Side-chain swaps in a minibinder against a Streptomyces DUF4404 protein

The surface covered by the binder was mostly a helical stretch near the C-terminus of a DUF4404 domain-containing protein from Streptomyces, together with part of a helix near its N-terminus. It mixed small and hydrophobic side chains with polar groups, including exposed arginines.

The target sequence, which may be one domain of the protein: MPNRPAGDHLEGLRARVAAGGEHGLTPAEHEELQRLLDRAGRDGARDDPGLAESLEEAALRFEARHPSVSAALRTVGVNLANLGI

The starting design, a 79-residue minibinder: MSERERRIRTLSAQFQALAEEYIGILERQGLEESAEEVREIKEKLEEAEEEEDMLYYIEQLNDLLYEALDEIIEAEASS

Nothing here was measured in an experiment, and all structures and binding effects are computational predictions.

At the start, the binder's first helix lay along the target from P67 to I85, while its third helix met the same stretch and reached across to the target's H9 and R16. Each variant carried one swap in the binder and was compared with the parent, meaning the leading design at that point.

Once R7E was made, the predicted interaction with the target stayed about as it was. The binder's R7, in the first helix, had rested against the target's I85, whereas glutamate only grazed it. Neither that contact nor the positive charge appeared to count for much, and the parent was kept.

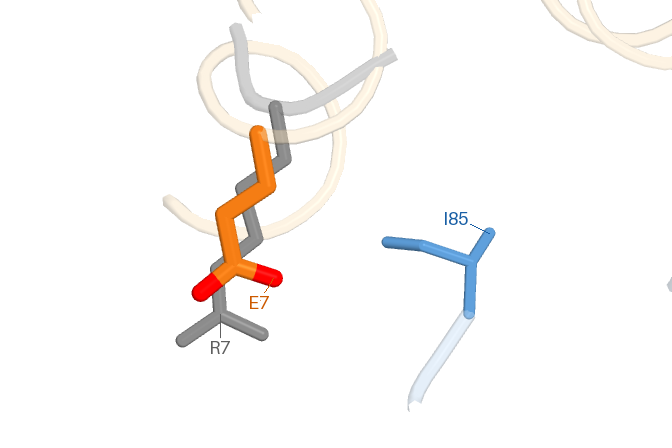
R7E next to the target's I85, with the old side chain in gray, the new one in orange and target residues in blue. The close-ups each come from a single predicted structure, whose polar contacts are dashed; the text goes by what most predictions agree on, which may be fewer bonds.

The Q14F variant was predicted to bind far more weakly than the parent. The binder's Q14 had lain against the target's V78, and with phenylalanine there the complex could not be modelled reliably. An aromatic ring might seem a natural partner for valine, but perhaps it was too bulky and rigid for the space between the helices. The swap was dropped.

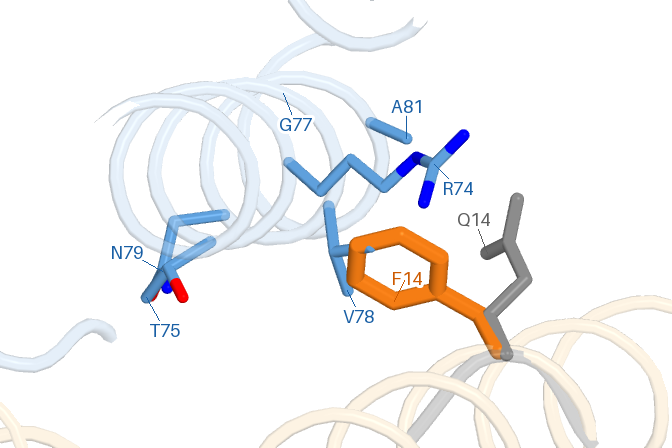
Q14F, laid onto the parent's pose, with the target's R74, T75, V78 and N79.

Modelled in complex with the target, E76P seemed a weaker binder and was set aside. Near the end of the binder's third helix, E76 had formed a salt bridge with the target's R16 and a hydrogen bond with its S68. Proline held on to neither. It also lacks a backbone NH for helical hydrogen bonding, so the cost may have come from disturbing the helix.

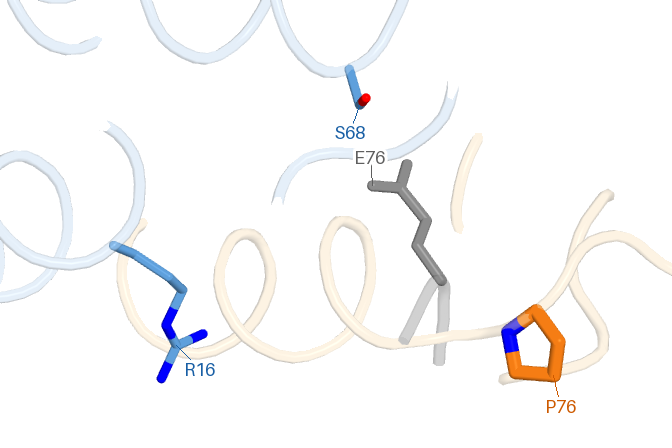
E76P with the target's R16 and S68.

Variant L18I behaved in the predictions much like the parent, which stayed in place. The binder's L18 had nestled against the target's R74, T75 and V78. Isoleucine kept R74 and V78 but not T75, the pose shifted, and the binder's Y66 also came away from T75. A differently branched hydrophobe of the same size could evidently be accommodated.

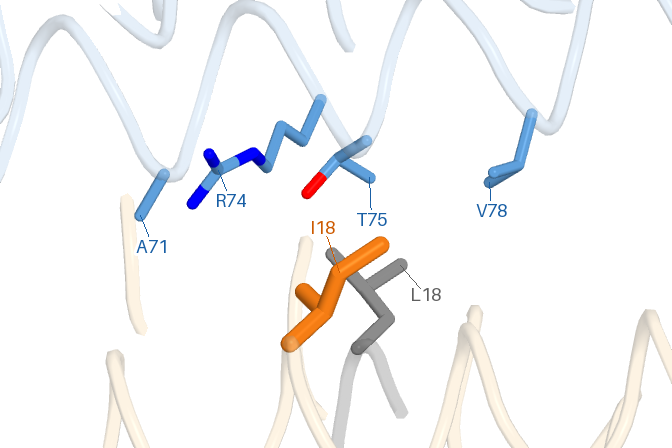
L18I with the target's A71, R74, T75 and V78.

It seemed that E76S left predicted affinity about where it was, so the parent was unchanged. Serine gave up the links to the target's R16 and S68 and only brushed its H23, while the binder's D63 gained a hydrogen bond to the target's H9. That bond may have compensated, but the result also suggested that proline's problem had been the backbone more than the missing glutamate.

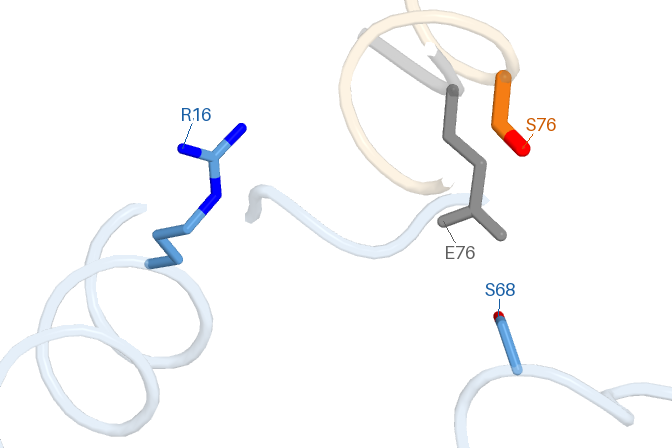
E76S with the target's R16 and S68.

With I25L introduced, the predicted verdict was improved binding, and this variant became the parent. Both side chains sat against the target's P67, at the edge of the first helix's footprint, and the only other difference was that the binder's R7 left the target's I85. The contacts did not explain the gain. Leucine generally suits a helix better than isoleucine, which may have helped.

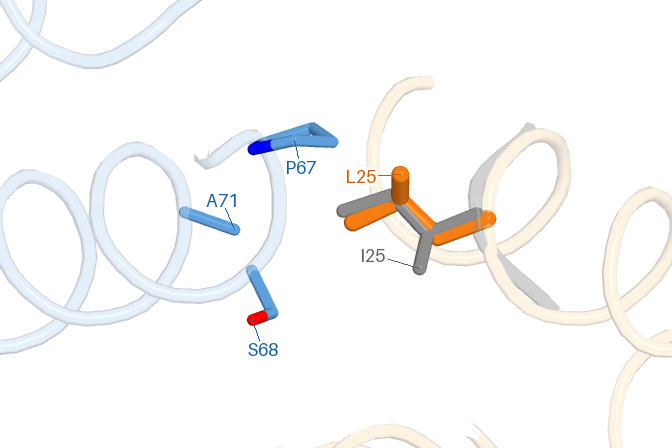
I25L with the target's P67, S68 and A71.

Once Y22V was made, the modelled interaction was severely undermined, and the swap was discarded. The binder's Y22 had covered the target's A71 and hydrogen-bonded to its T75, but the valine variant had no trustworthy docked position. Valine is much shorter and has no hydroxyl, so it probably could neither fill the space over the small alanine nor engage the threonine.

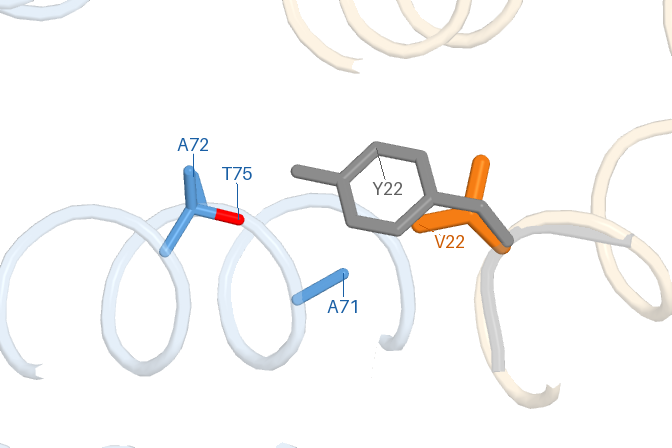
Y22V, laid onto the parent's pose, with the target's A71, A72 and T75.

Set against the parent, D70S was expected to bind much more weakly and was not kept. In this parent, D70 on the binder's third helix formed a salt bridge with the target's R16. With serine, the placement of the whole binder became uncertain. Removing a negative charge near that arginine was a plausible cause, though there was no dependable structure to confirm it.

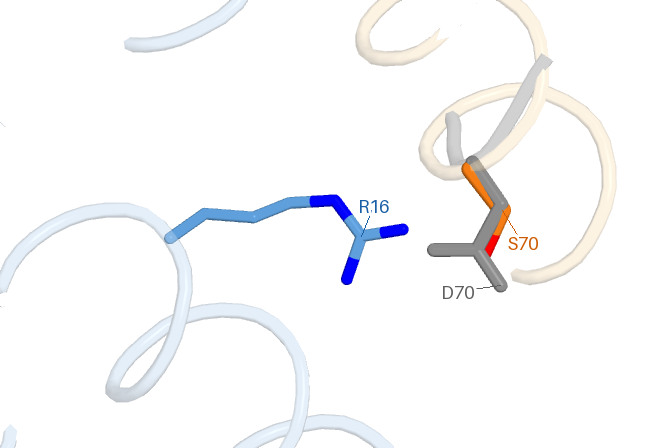
D70S, laid onto the parent's pose, with the target's R16.

The I58L variant, modelled with the target, looked no different as a binder. The third helix's I58 had only skimmed the target's N82, and leucine made no consistent contact at all. Exchanging similar hydrophobes at the fringe of the interface apparently mattered little, and the parent remained.

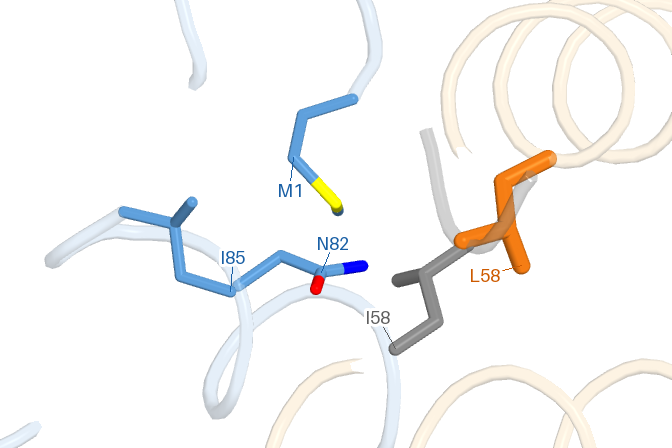
I58L with the target's M1, N82 and I85.

Variant Y66T came out as roughly equivalent to the parent in predicted binding and was not adopted. The binder's Y66, in the third helix, had leaned on the target's H9 and T75, whereas threonine made only glancing contact with H9 and R16. Since such a large ring could go at little cost, the tyrosine was probably contributing less than its size implied.

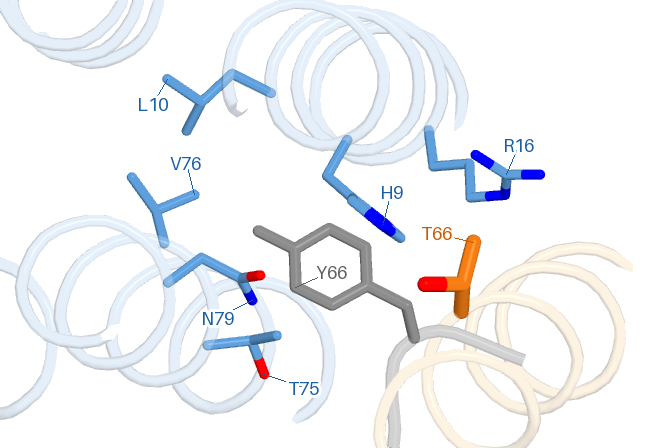
Y66T with the target's H9, R16, T75 and N79.

L11E appeared to leave computed affinity unchanged, and the parent stood. Like the leucine in the binder's first helix, glutamate lay against the target's N82 and I85, and the binder's Q14 picked up a hydrogen bond to N82. This end of the site may have been exposed enough for glutamate to make contact through its carbon stem while keeping its charge in water.

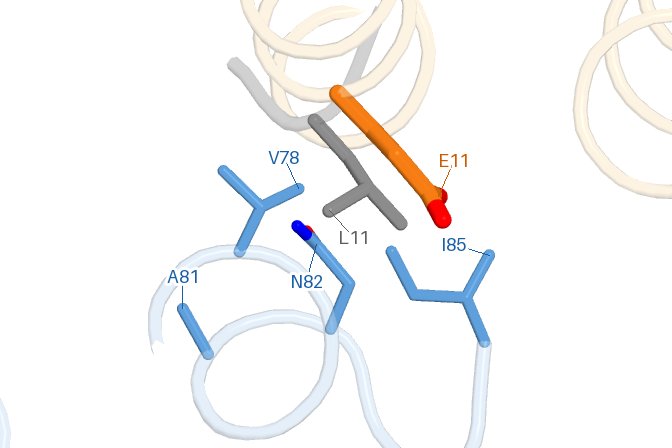
L11E with the target's V78, A81, N82 and I85.

When I73M was introduced, the prediction was an improvement, making this the new parent, with I25L retained. The binder's I73 had touched only the target's R16. Methionine kept that contact and extended to the target's L13, E22, S68 and V69, while the binder's E74 gained a salt bridge with R16. A longer, unbranched and flexible side chain seemed able to reach surface that isoleucine could not.

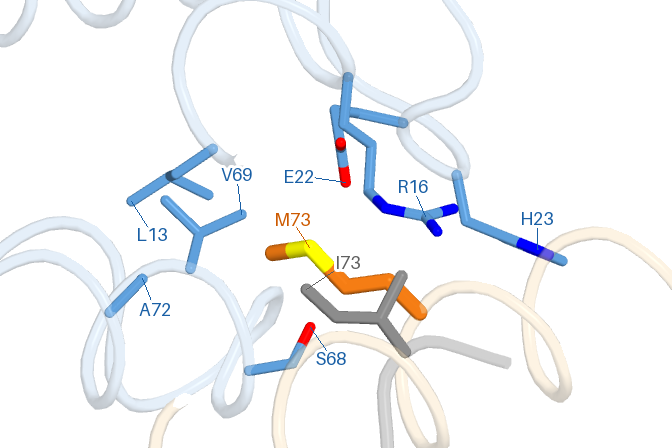
I73M with the target's L13, R16, E22, S68 and V69.

Once L55F was made, the predicted interaction was essentially preserved. Leucine and phenylalanine, early in the binder's third helix, both rested on the target's I85, so the ring found no new partner. Elsewhere, the binder's M73 lost touch with the target's E22 and S68, hinting that those contacts were dispensable. The parent was retained.

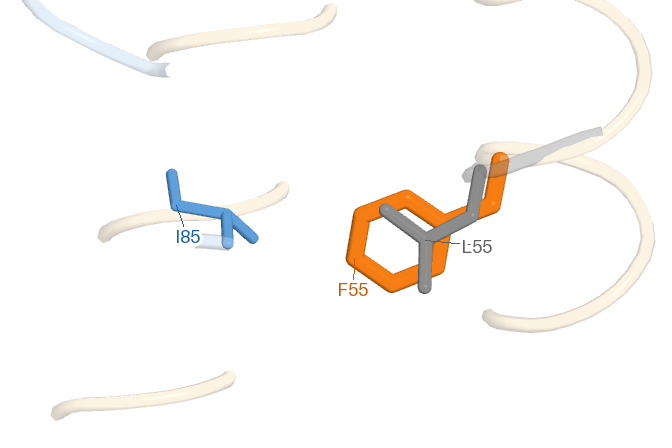
L55F with the target's I85.

E74R and the parent were predicted to bind about equally, so the swap went no further. It replaced the salt bridge between the binder's E74 and the target's R16 with two positive charges close together, and the binder's M73 again left the target's E22 and S68. The contacts would have suggested a penalty. Perhaps water screened the repulsion and the bridge had been worth little.

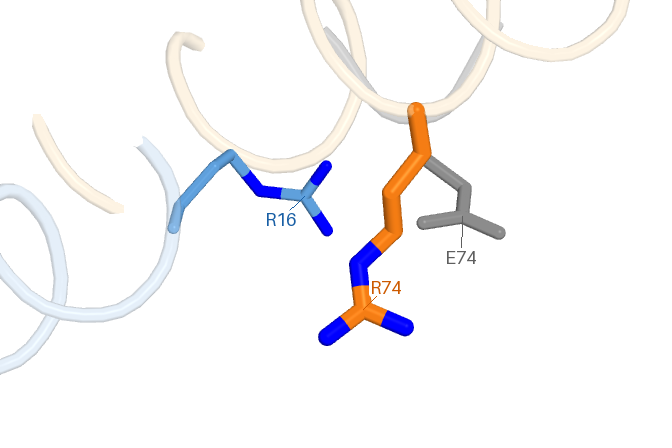
The binder's E74R swap with the target's R16.

Modelled on the target, the Y66W variant seemed a stronger binder, and it became the parent, carrying I25L/I73M as well. Tryptophan kept tyrosine's contacts with the target's H9 and T75, added L10, L13 and N79, and hydrogen-bonded to N79. The binder's L11 also reached the target's A81, although binder Q14 left target V78 and binder D63 lost its bond to target H9. The larger indole, with its NH donor, probably bridged the two target helices in a way that neither tyrosine nor threonine could.

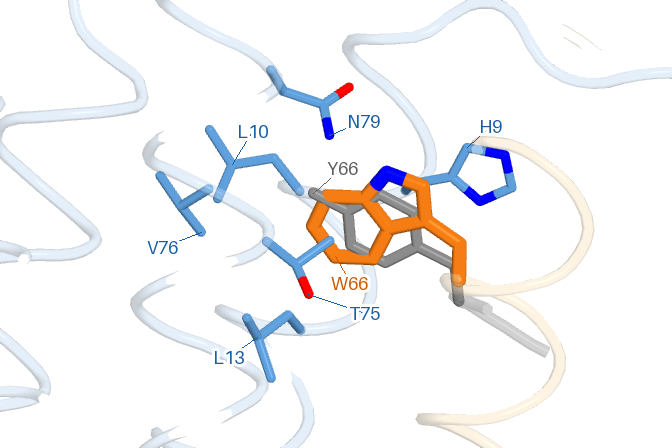
Y66W with the target's H9, L10, L13, T75 and N79.

Variant W66G behaved as a compromised binder in the predictions, and tryptophan stayed. Glycine left only a faint contact with the target's H9, and the binder's L11 withdrew from the target's A81. Contacts gained by the binder's Q14 with the target's V78 and N82, and by its L69 with the target's S68, did not make up the difference. The likely cost was the loss of the indole's packing and hydrogen bond, perhaps compounded by glycine's tendency to loosen helices.

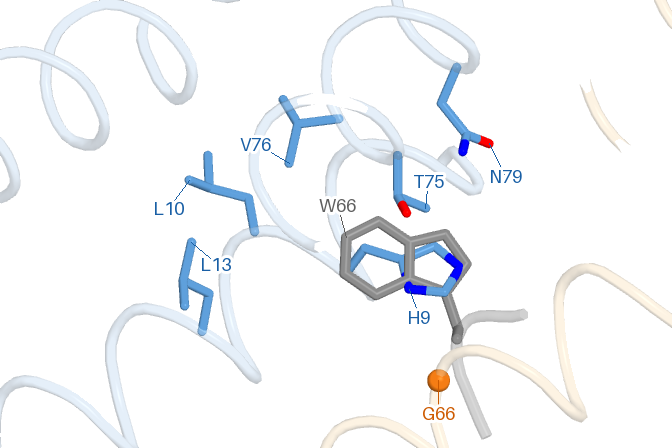
W66G with the target's H9, L10, L13, T75 and N79.

It seemed that L18A lowered predicted affinity, so the parent kept its leucine. Alanine fell short of the target's R74, T75 and V78, and the binder's W66 lost its hydrogen bond to the target's N79. In exchange, the binder's F15 met the target's N82 and its Y22 bonded to the backbone of the target's A71. Given that isoleucine had been tolerated, this position appeared to need hydrophobic bulk more than one exact shape.

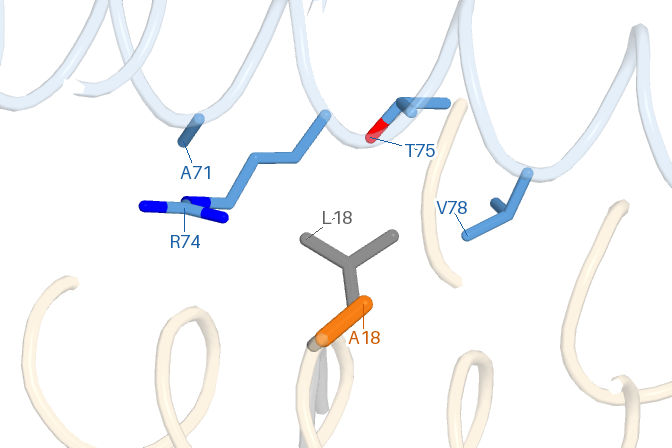
L18A with the target's A71, R74, T75 and V78.

With D70E introduced, the computed verdict was no real change, and the parent was left alone. By now the binder's D70 only grazed the target's R16, and glutamate instead grazed its H9. Together with the serine result, this fitted a preference for negative charge here more than a need for one particular salt bridge, although the two swaps were made in different parents.

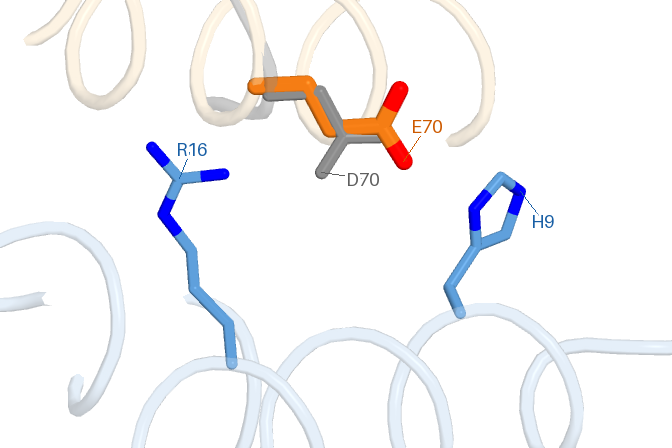
D70E with the target's H9 and R16.

Once Y22I was made, the predicted interaction was badly weakened, and the swap was rejected. As with valine, no credible complex emerged to replace the one in which the binder's Y22 met the target's A71 and T75. A slightly larger aliphatic side chain was therefore no substitute. Both replacements lacked the ring and the hydroxyl, and both branch close to the backbone, so these explanations could not be separated.

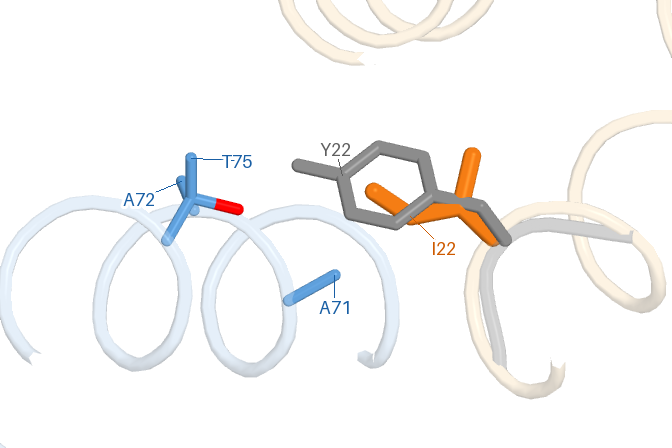
Y22I, laid onto the parent's pose, with the target's A71, A72 and T75.

The best design overall was I25L/Y66W/I73M, which was predicted to bind far better than the starting design and had a confidently modelled interface.

Its sequence: MSERERRIRTLSAQFQALAEEYIGLLERQGLEESAEEVREIKEKLEEAEEEEDMLYYIEQLNDLLWEALDEIMEAEASS

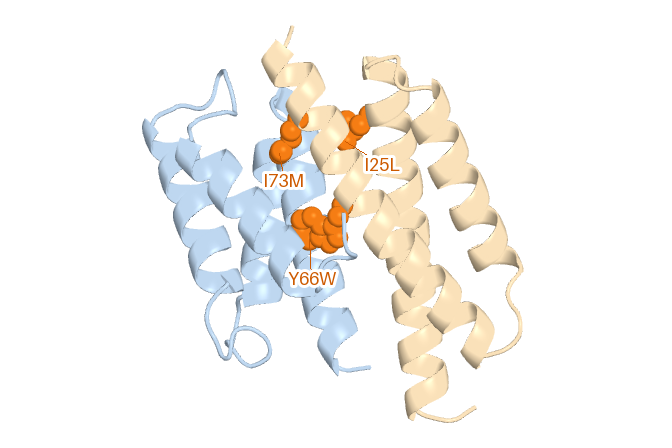
The whole final complex, with the target in pale blue, the binder in pale orange and the side chains changed by I25L/Y66W/I73M as orange spheres.

Taken together, the predictions favored a binder that laid substantial side chains along the target's C-terminal helical stretch and reached across to its N-terminal helix. On the binder's first helix, that meant tyrosine at 22 to cover the target's A71 and hydrogen-bond to its T75, a leucine-sized hydrophobe at 18 against its R74 and V78, and leucine at 25 beside its P67. On the third helix, they favored tryptophan at 66, spanning the target's H9, L10, L13 and T75 and bonding to its N79, along with methionine at 73 against its L13 and R16. An acidic residue at binder position 70 also seemed worth keeping. The binder's F15, E21, N62 and L69 made contacts too, but were never varied.

The predictions were indifferent to the swaps tried at binder positions 7, 11, 55, 58 and 74, and to serine at 76, so a salt bridge in a model did not by itself mark an important residue. What they argued against was phenylalanine at 14, valine or isoleucine at 22, serine at 70, proline at 76, and cutting the large side chains at 18 and 66 back to alanine and glycine, respectively.